The binder covers a patch of helices and loops, mixing charged side chains with exposed backbone, on a thiamin transporter membrane protein from Gammaproteobacteria.

Target: MKLYRALCLVAALLGSAVWTQTAQAAEDPALDSATASAVVEQTVNLNQATSAELQLLKGVGPKTAEAIIAWREQEGPFQDVEQLLAIKGIGEKTLQAIRDRLTL

Starting antibody Fv: VH: EVQLVQSGAEVKKPGSSVKVSCKASGGILDNLVFSWVRQAPGQGLEWMGAINATRGTTNYAQKFQGRVTITADESTSTAYMELSSLRSEDTAVYYCARLNLEDNYLDYWGQGTLVTVSS VL: NFMLTQPHSVSESPGKTVTISCTRSSGSIEFGSVQWYQQRPGSAPTTVIYEDSKRPSGVPDRFSGSIDSSSNSASLTISGLKTEDEADYYCQSLTSIPFGSVFGGGTKLTVL

The two are predicted to dock like this:
């Protein structure tokens, strides 16, 4: 009983020390965001992404990325990913392929 | 081949409502988007709103917001457009059309439904 | 939102070529797509051009579309005019409203 309690406390302290370094990485908002992004596999914010970041999307080349940036500059921020269909070069196949990677 | 068949012509009094149906046939059920466009006598085409029948999402032109309701029944491939508080200036032919989501154009049009609003 | 402006009417003789313009009021026309619809009297519209220059199956190749970025306009060109081409023609683009459309005011083509 006492030995089990001591082992649990040592495991909790070792877990806290390892967790403190893992928790320090997890408590770092930038690292937590990067870890979440890596798990979700490279989400792209339509309203903030650069041309290079947009081109990481399958079916989005330099001209299409330019058109996305131009659209949001002239029409305002995207409020629905289906608005991409107004952009030359983006049809339903492309939208379906990238939809799960998009954030607003 | 896809066909859009609309309900028949209607004569309505001011202040009433009208509901026009549009049934798609020819077996294209995936990502079915119905767009509603009207044309007053001697006038141009005017977009009213659209529904994605698969996702259930609707969007309306600001001019008709609050007076138009667009619904769909995906199981029957049928869309409905209801316009309330009718006035004489709502006299028009009302078209439904399918928005082709790959090529982004209205590829099939219904025959049109004449709605006449008169006292 | 933006507007699409078309001439009210155009006319030309059979066998000749006509061009119908469609000018966008704000934002660049080159990053969206322009469609063209034909409407004969008493009939529903039909598509003659989509995605600026593409023809649906069954539309003759004498119908063509183009974009001019310097004037911020699209054009529908009909060569070898036939009397059956007499119709109203509308340009259209998608808007910032999802699935939203704006149409030009329409152009009446007379073939004389």
């Amino acid at each position: 009983m006492k030995l089990y309690r001591a082992l649990c406390l040592v495991a909790a302290l070792l877990g806290s020390a390892v967790w403190t370094q893992t928790a320090q990485a997890a408590e770092d908002p930038a690292l937590d965001s990067a870890t979440a992004s890596a798990v979700v596999e490279q989400t792209v914010n339509l309203n903030q992404a650069t041309s290079a970041e947009l081109q990481l999307l399958k079916g989005v080349g330099p001209k299409t990325a330019e058109a996305i940036i131009a659209w949001r500059e002239q029409e305002g921020p995207f409020q629905d990913v289906e608005q991409l269909l107004a952009i030359k070069g983006i049809g339903e196949k492309t939208l379906q392929a990238i939809r799960d990677r998009l954030t607003l | 081949e896809v066909q859009l068949v609309q309900s028949g012509a209607e004569v309505k009094k001011p202040g009433s409502s009208v509901k026009v149906s549009c049934k798609a046939s020819g077996g294209i059920l995936d990502n079915l988007v119905f767009s509603w466009v009207r044309q007053a006598p001697g006038q141009g085409l005017e977009w009213m709103g659209a529904i994605n029948a698969t996702r259930g999402t609707t969007n309306y032109a600001q001019k008709f917001q609050g007076r138009v309701t667009i619904t769909a029944d995906e199981s029957t491939s049928t869309a409905y457009m209801e316009l309330s508080s009718l006035r004489s200036e709502d006299t028009a032919v009302y078209y439904c059309a399918r928005l082709n989501l790959e090529d982004n154009y209205l590829d099939y049009w219904g025959q049109g439904t004449l709605v006449t609003v008169s006292s | 939102n933006f507007m699409l402006t078309q001439p009210h009417s155009v006319s030309e003789s059979p066998g000749k070529t006509v061009t119908i313009s469609c000018t966008r009021s704000s934002g660049s026309i080159e990053f969206g797509s322009v469609q063209w619809y034909q409407q004969r009297p008493g009939s529903a519209p039909t598509t003659v051009i989509y995605e600026d220059s593409k023809r649906p199956s069954g539309v003759p190749d004498r119908f063509s579309g183009s974009i001019d970025s310097s004037s911020n306009s699209a054009s529908l060109t009909i060569s070898g005019l036939k009397t059956e081409d007499e119709a109203d023609y509308y340009c259209q683009s998608l808007t910032s409203i999802p699935f939203g459309s704006v149409f030009g005011g329409g152009t009446k083509l007379t073939v004389l």

All structures and binding changes here are computed predictions, not measurements. Numbering runs sequentially along each chain rather than following an antibody scheme. Binder residues are marked VH or VL, and unmarked ones are the target's. Each candidate is built on the incumbent, the best design so far.

## Candidate 1

Problem: Does glutamine in place of VH Asn104 give better affinity than the starting design has?

Solution: Yes, better predicted affinity. In CDR-H3, asparagine packs against Leu85 and hydrogen-bonds to the backbone of Leu85 and Ile90. Glutamine keeps these contacts and also bonds to the Ile87 backbone, probably thanks to its longer reach. It carries forward.

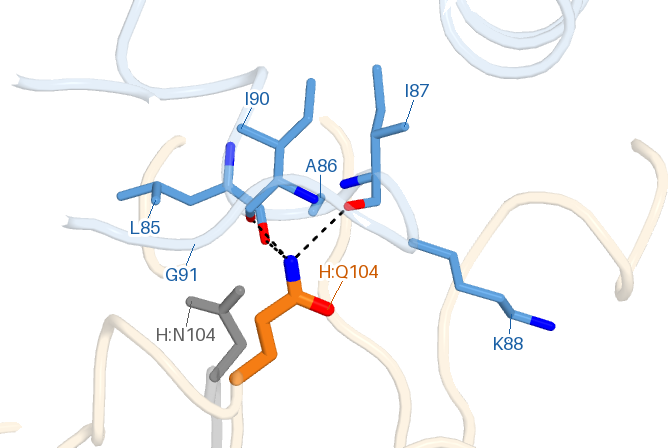
Glutamine (orange, new) in place of VH Asn104 (gray, old), beside target Leu85, Ile87 and Ile90 (blue). Here and below, any dashes link polar atoms that lie close in one sampled model; the text goes by what most predictions agree on, which may be fewer bonds.

## Candidate 2

Problem: With glutamine in place of VH Arg55 and methionine in place of VL Phe99, is this a poorer binder than the incumbent?

Solution: Yes, it is predicted to be poorer. Glu82 loses both its salt bridge to the CDR-H2 arginine and its packing against the CDR-L3 ring. Glutamine only grazes it and methionine finds no lasting partner, so either replacement could be responsible.

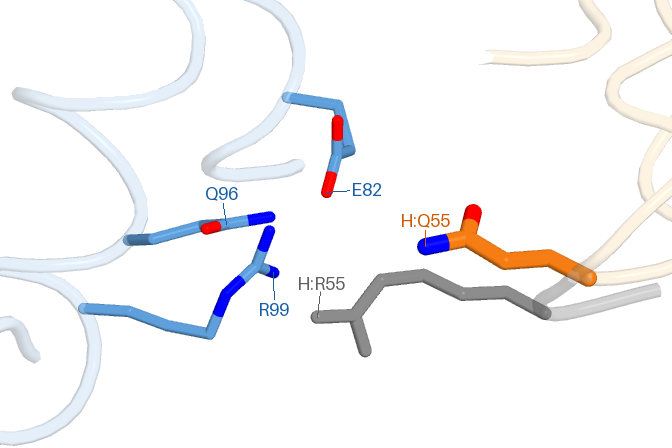
Glutamine in place of VH Arg55, with target Glu82 and Arg99.

## Candidate 3

Problem: Do phenylalanine in place of VH Asn31 and aspartate in place of VH Gln104 favour binding or disfavour it?

Solution: They strongly disfavour predicted binding. The CDR-H1 asparagine hydrogen-bonds to Glu92 and the glutamine to target backbone, but the candidate cannot be placed reliably. Neither new side chain can donate a hydrogen bond, which may explain the loss.

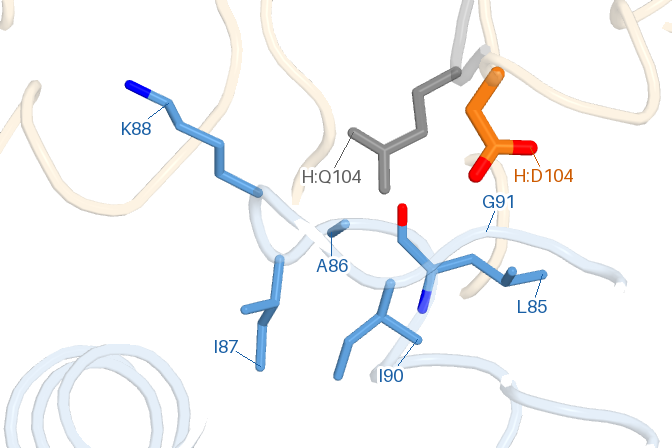
Aspartate in place of VH Gln104, overlaid on the incumbent's pose near target Leu85, Ile87 and Ile90.

## Candidate 4

Problem: With lysine in place of VH Glu102 and glutamine in place of VL Phe31, can this candidate out-bind the incumbent?

Solution: No, it is predicted to fall far short. The glutamate hydrogen-bonds to the backbone of Glu92 and Lys93, while the phenylalanine rests on Glu66, Ala67 and Ala70. The new pose is uncertain, but charge reversal near Lys93 and lost nonpolar packing are both plausible causes.

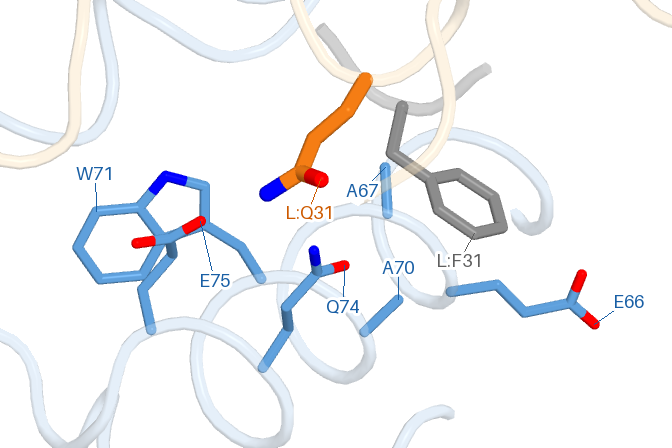
Glutamine in place of VL Phe31, with target Glu66, Ala67 and Ala70.

## Candidate 5

Problem: Does threonine in place of VL Ser96 give better affinity than the incumbent has?

Solution: No, poorer computed affinity. This CDR-L3 position keeps its packing against Glu75 and its backbone hydrogen bond to Gln83, and now also meets Trp71. These contacts do not explain the loss.

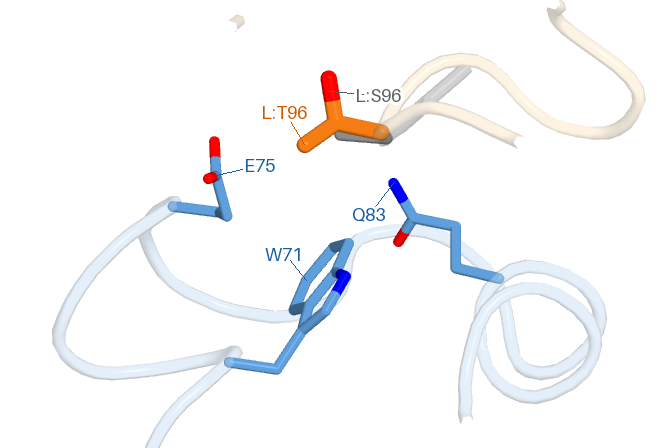
Threonine in place of VL Ser96, with target Trp71, Glu75 and Gln83.

## Candidate 6

Problem: With arginine in place of VL Pro98 and tyrosine in place of VL Phe99, is this a poorer binder?

Solution: No, it is modelled as a better binder. Proline lies against Asp80 and Gln83, whereas arginine lies against Asp80 and Glu82 and forms a salt bridge with Asp80. Tyrosine keeps the ring's packing against Glu82 and adds a hydrogen bond to it. Together they seem to suit this acidic patch, even though VL Arg24 loses its bridge to Glu75 and VL Ser28 its bond to Gln74. Both carry forward.

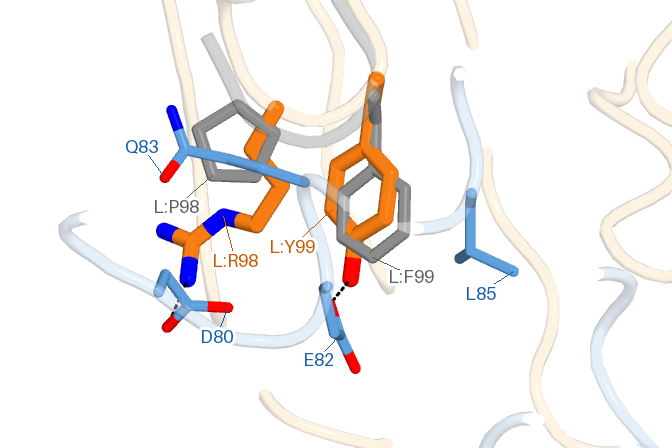
Arginine and tyrosine in place of VL Pro98 and VL Phe99, with target Asp80 and Glu82.

## Candidate 7

Problem: Do glutamate in place of VL Asp52 and asparagine in place of VL Thr95 favour binding or disfavour it?

Solution: They disfavour modelled binding. The longer CDR-L2 acid keeps the salt bridge to Lys88 and adds packing, while VL position 95 still only brushes Ala86. VL Glu30 and VL Gly32 lose their backbone hydrogen bonds to Lys88, though the cause of the decline is unclear.

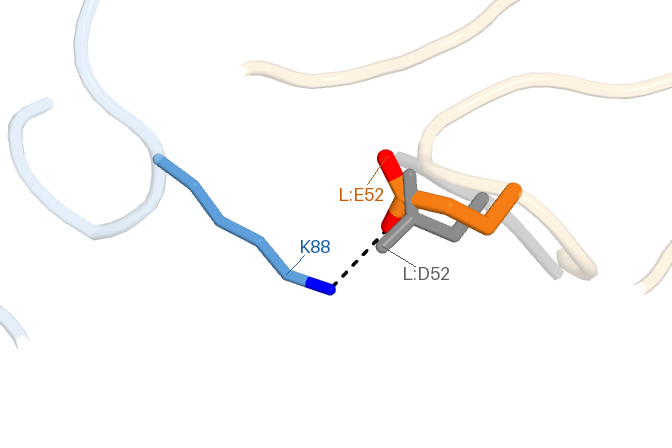
Glutamate in place of VL Asp52, with target Lys88.

## Candidate 8

Problem: With histidine in place of VH Arg55, can this candidate out-bind the incumbent?

Solution: No, it is expected to fall short. Arginine bridges to Glu82 despite the like charge of nearby Arg99. Histidine, shorter and mostly neutral, makes no persistent contact, suggesting that the bridge outweighs the repulsion.

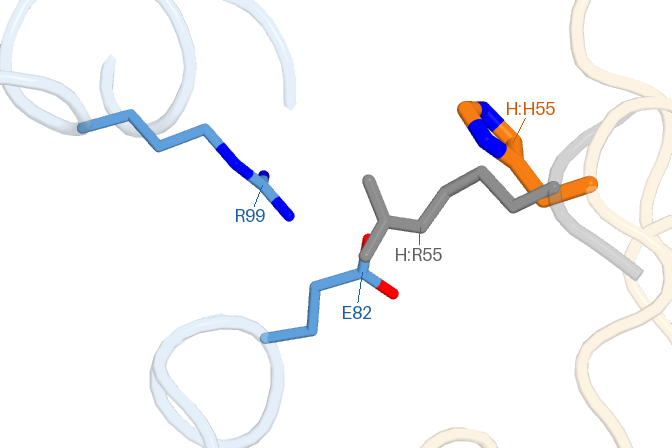
Histidine in place of VH Arg55, with target Glu82 and Arg99.

## Candidate 9

Problem: Do serine in place of VH Asn31 and glycine in place of VL Ser96 give better affinity?

Solution: No, poorer predicted affinity. The shorter VH side chain loses the hydrogen bond to Glu92. Glycine retains the backbone bond to Gln83 but gives up packing against Trp71 and Glu75 and a hydrogen bond to Glu75. Either loss may matter.

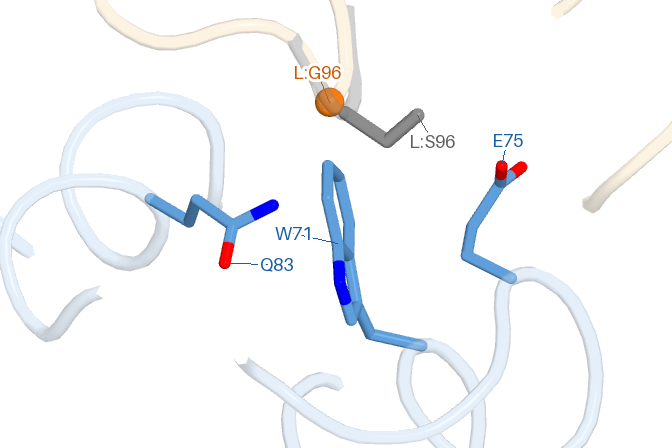
Glycine in place of VL Ser96, with target Trp71, Glu75 and Gln83.

## Candidate 10

Problem: With leucine in place of VL Phe31 and serine in place of VL Gly32, is this a poorer binder?

Solution: No, it is predicted to bind better. Leucine keeps the contacts with Ala67, Ala70 and the Lys88 backbone, and trades Glu66 for the more hydrophobic Trp71. Serine hydrogen-bonds to the Ala86 backbone, whereas glycine's backbone bonds to Lys88. VL Arg24 regains Glu75 and VL Ser28 regains Gln74, suggesting that the pair seats CDR-L1 better. Both carry forward.

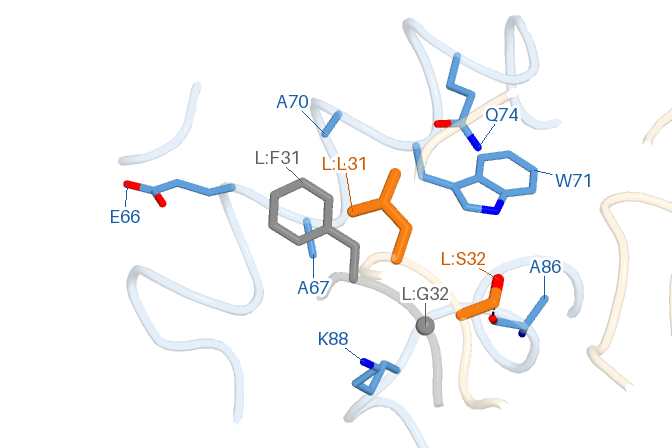
Leucine and serine in place of VL Phe31 and VL Gly32, with target Ala67, Ala70, Trp71 and Ala86.

## Candidate 11

Problem: Do aspartate in place of VL Ser32 and histidine in place of VL Tyr99 favour binding or disfavour it?

Solution: They strongly disfavour computed binding. The replacements remove the hydroxyl-bearing side chains that bond to the Ala86 backbone and Glu82. No trustworthy pose emerges, so a mismatch between aspartate and a backbone carbonyl is only a possibility.

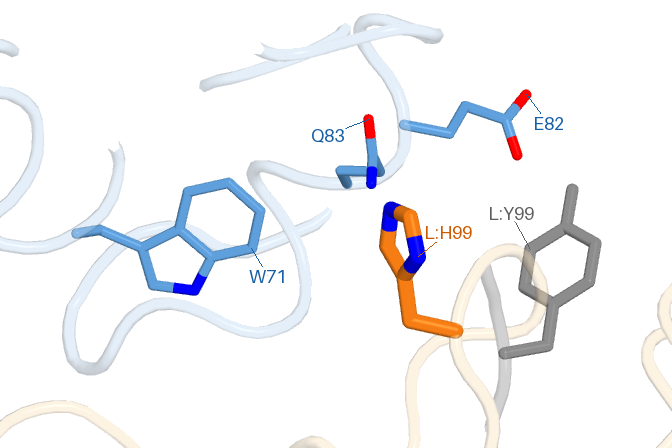
Histidine in place of VL Tyr99, overlaid on the incumbent's pose near target Trp71, Glu82 and Gln83.

## Candidate 12

Problem: With alanine in place of VH Thr58, can this candidate out-bind the incumbent?

Solution: No, the prediction is a tie. Neither side chain at this CDR-H2 position consistently touches the target, and the incumbent stays.

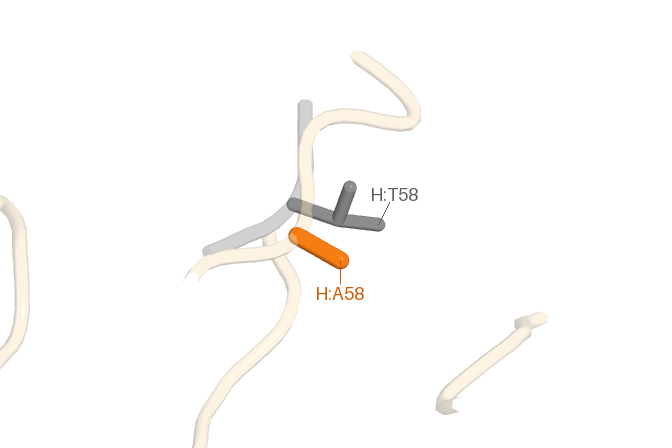
Alanine in place of VH Thr58, with no target residue close enough to draw.

## Candidate 13

Problem: Do lysine in place of VH Arg55 and glycine in place of VL Asp52 give better affinity?

Solution: No, about equal predicted affinity. Lysine, also long and positive, preserves the Glu82 bridge. Glycine drops the Lys88 bridge, and hydrogen bonds from VL Glu30 to Lys88 and VL Ser32 to Ala86 disappear too. Those contacts seem dispensable in this combination. The incumbent stays.

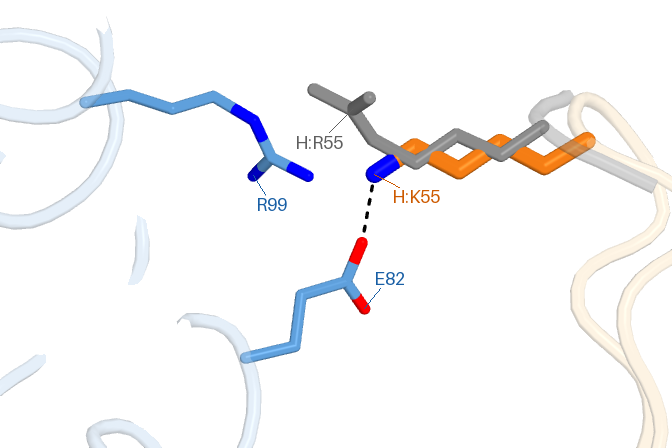
Lysine in place of VH Arg55, with target Glu82 and Arg99.

## Candidate 14

Problem: With tyrosine in place of VH Arg55 and phenylalanine in place of VL Leu94, is this a poorer binder?

Solution: Yes, it is modelled as poorer. Tyrosine gives up the Glu82 bridge and leans on Arg5, while phenylalanine meets Ala86 as leucine does. Other VH contacts with Leu85 and Glu92 shift or vanish. The missing bridge is a plausible cause, but it is not isolated here.

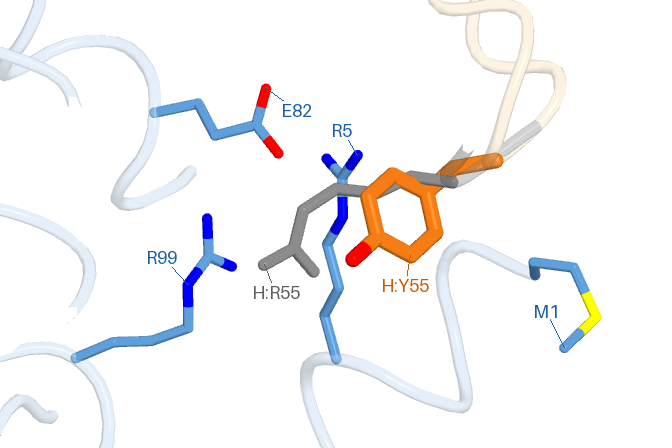
Tyrosine in place of VH Arg55, with target Arg5, Glu82 and Arg99.

## Candidate 15

Problem: Do serine in place of VL Gly27 and tryptophan in place of VL Ser33 favour binding or disfavour it?

Solution: They disfavour predicted binding. Both original CDR-L1 residues hardly reach the target. The new serine packs against Gln74 and hydrogen-bonds to Glu75, while tryptophan lies against Lys88, which loses its bond to VL Glu30. Crowding is possible, but the contacts give no clear explanation.

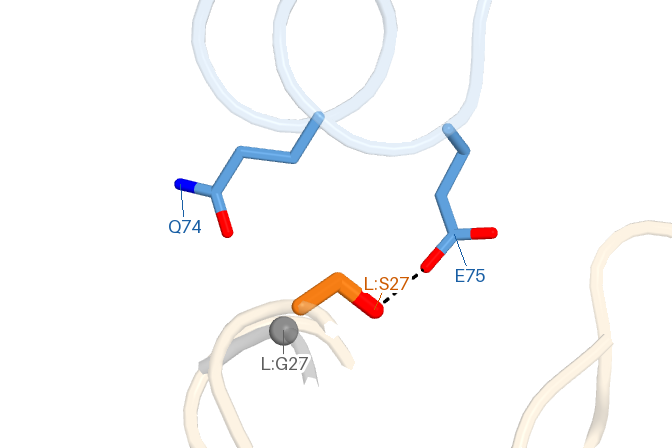
Serine in place of VL Gly27, with target Gln74 and Glu75.

## Candidate 16

Problem: With tyrosine in place of VH Leu101 and phenylalanine in place of VL Tyr99, can this candidate out-bind the incumbent?

Solution: No, it is predicted to fall far short. The bulkier CDR-H3 residue still packs against Leu85 and Glu92 but loses the backbone-to-backbone bond with Glu92. Phenylalanine still touches Glu82 but has no hydroxyl to bond with it. A new bridge from VL Arg98 to Glu82 apparently cannot compensate.

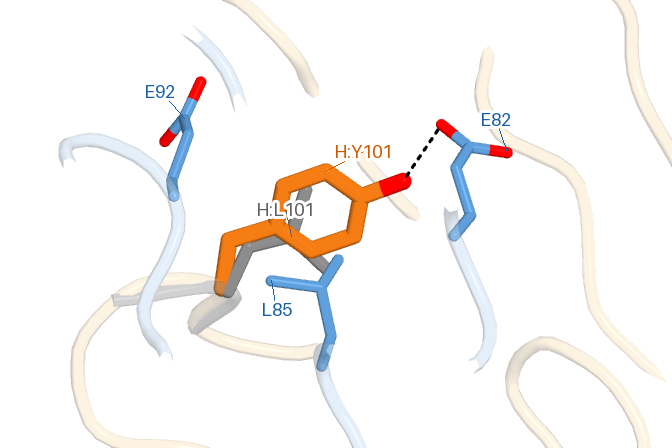
Tyrosine in place of VH Leu101, with target Glu82, Leu85 and Glu92.

## What the target wants

Candidate 10 is the best overall, with far better predicted binding than the start. It carries VH Gln104, VL Leu31, VL Ser32, VL Arg98 and VL Tyr99.

Final design: VH: EVQLVQSGAEVKKPGSSVKVSCKASGGILDNLVFSWVRQAPGQGLEWMGAINATRGTTNYAQKFQGRVTITADESTSTAYMELSSLRSEDTAVYYCARLNLEDQYLDYWGQGTLVTVSS VL: NFMLTQPHSVSESPGKTVTISCTRSSGSIELSSVQWYQQRPGSAPTTVIYEDSKRPSGVPDRFSGSIDSSSNSASLTISGLKTEDEADYYCQSLTSIRYGSVFGGGTKLTVL

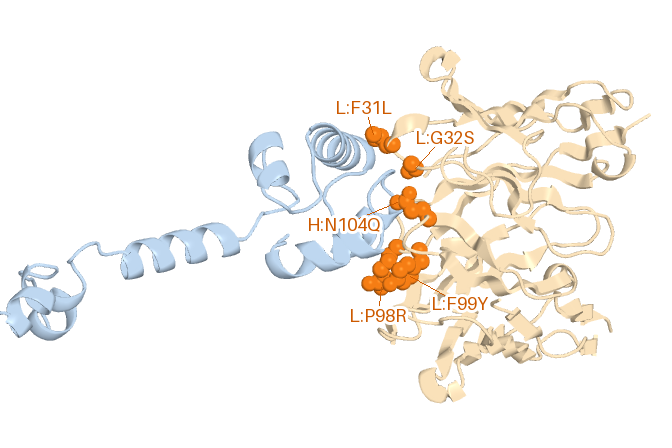
The final complex, target pale blue and binder pale orange, with side chains that differ from the start as orange spheres.

The predictions favour a CDR-H3 that hydrogen-bonds to the target backbone from Leu85 to Lys93, through VH Leu101, VH Glu102 and VH Gln104. The last is the only replacement shown to help on its own.

Facing acidic Asp80 and Glu82, they favour a long positive side chain at VH position 55, along with the pair VL Arg98 and VL Tyr99. They also favour nonpolar VL Leu31 against Ala67, Ala70 and Trp71, paired with small, polar VL Ser32 beside Ala86, and they prefer serine at VL position 96.

VH position 58 tolerates alanine, and the Lys88 salt bridge seems optional. The predictions argue against neutralising VH position 55 or adding bulk merely to gain contact. The largest predicted losses come from paired replacements that disturb residues bonding to the target backbone, so those residues are the ones to preserve.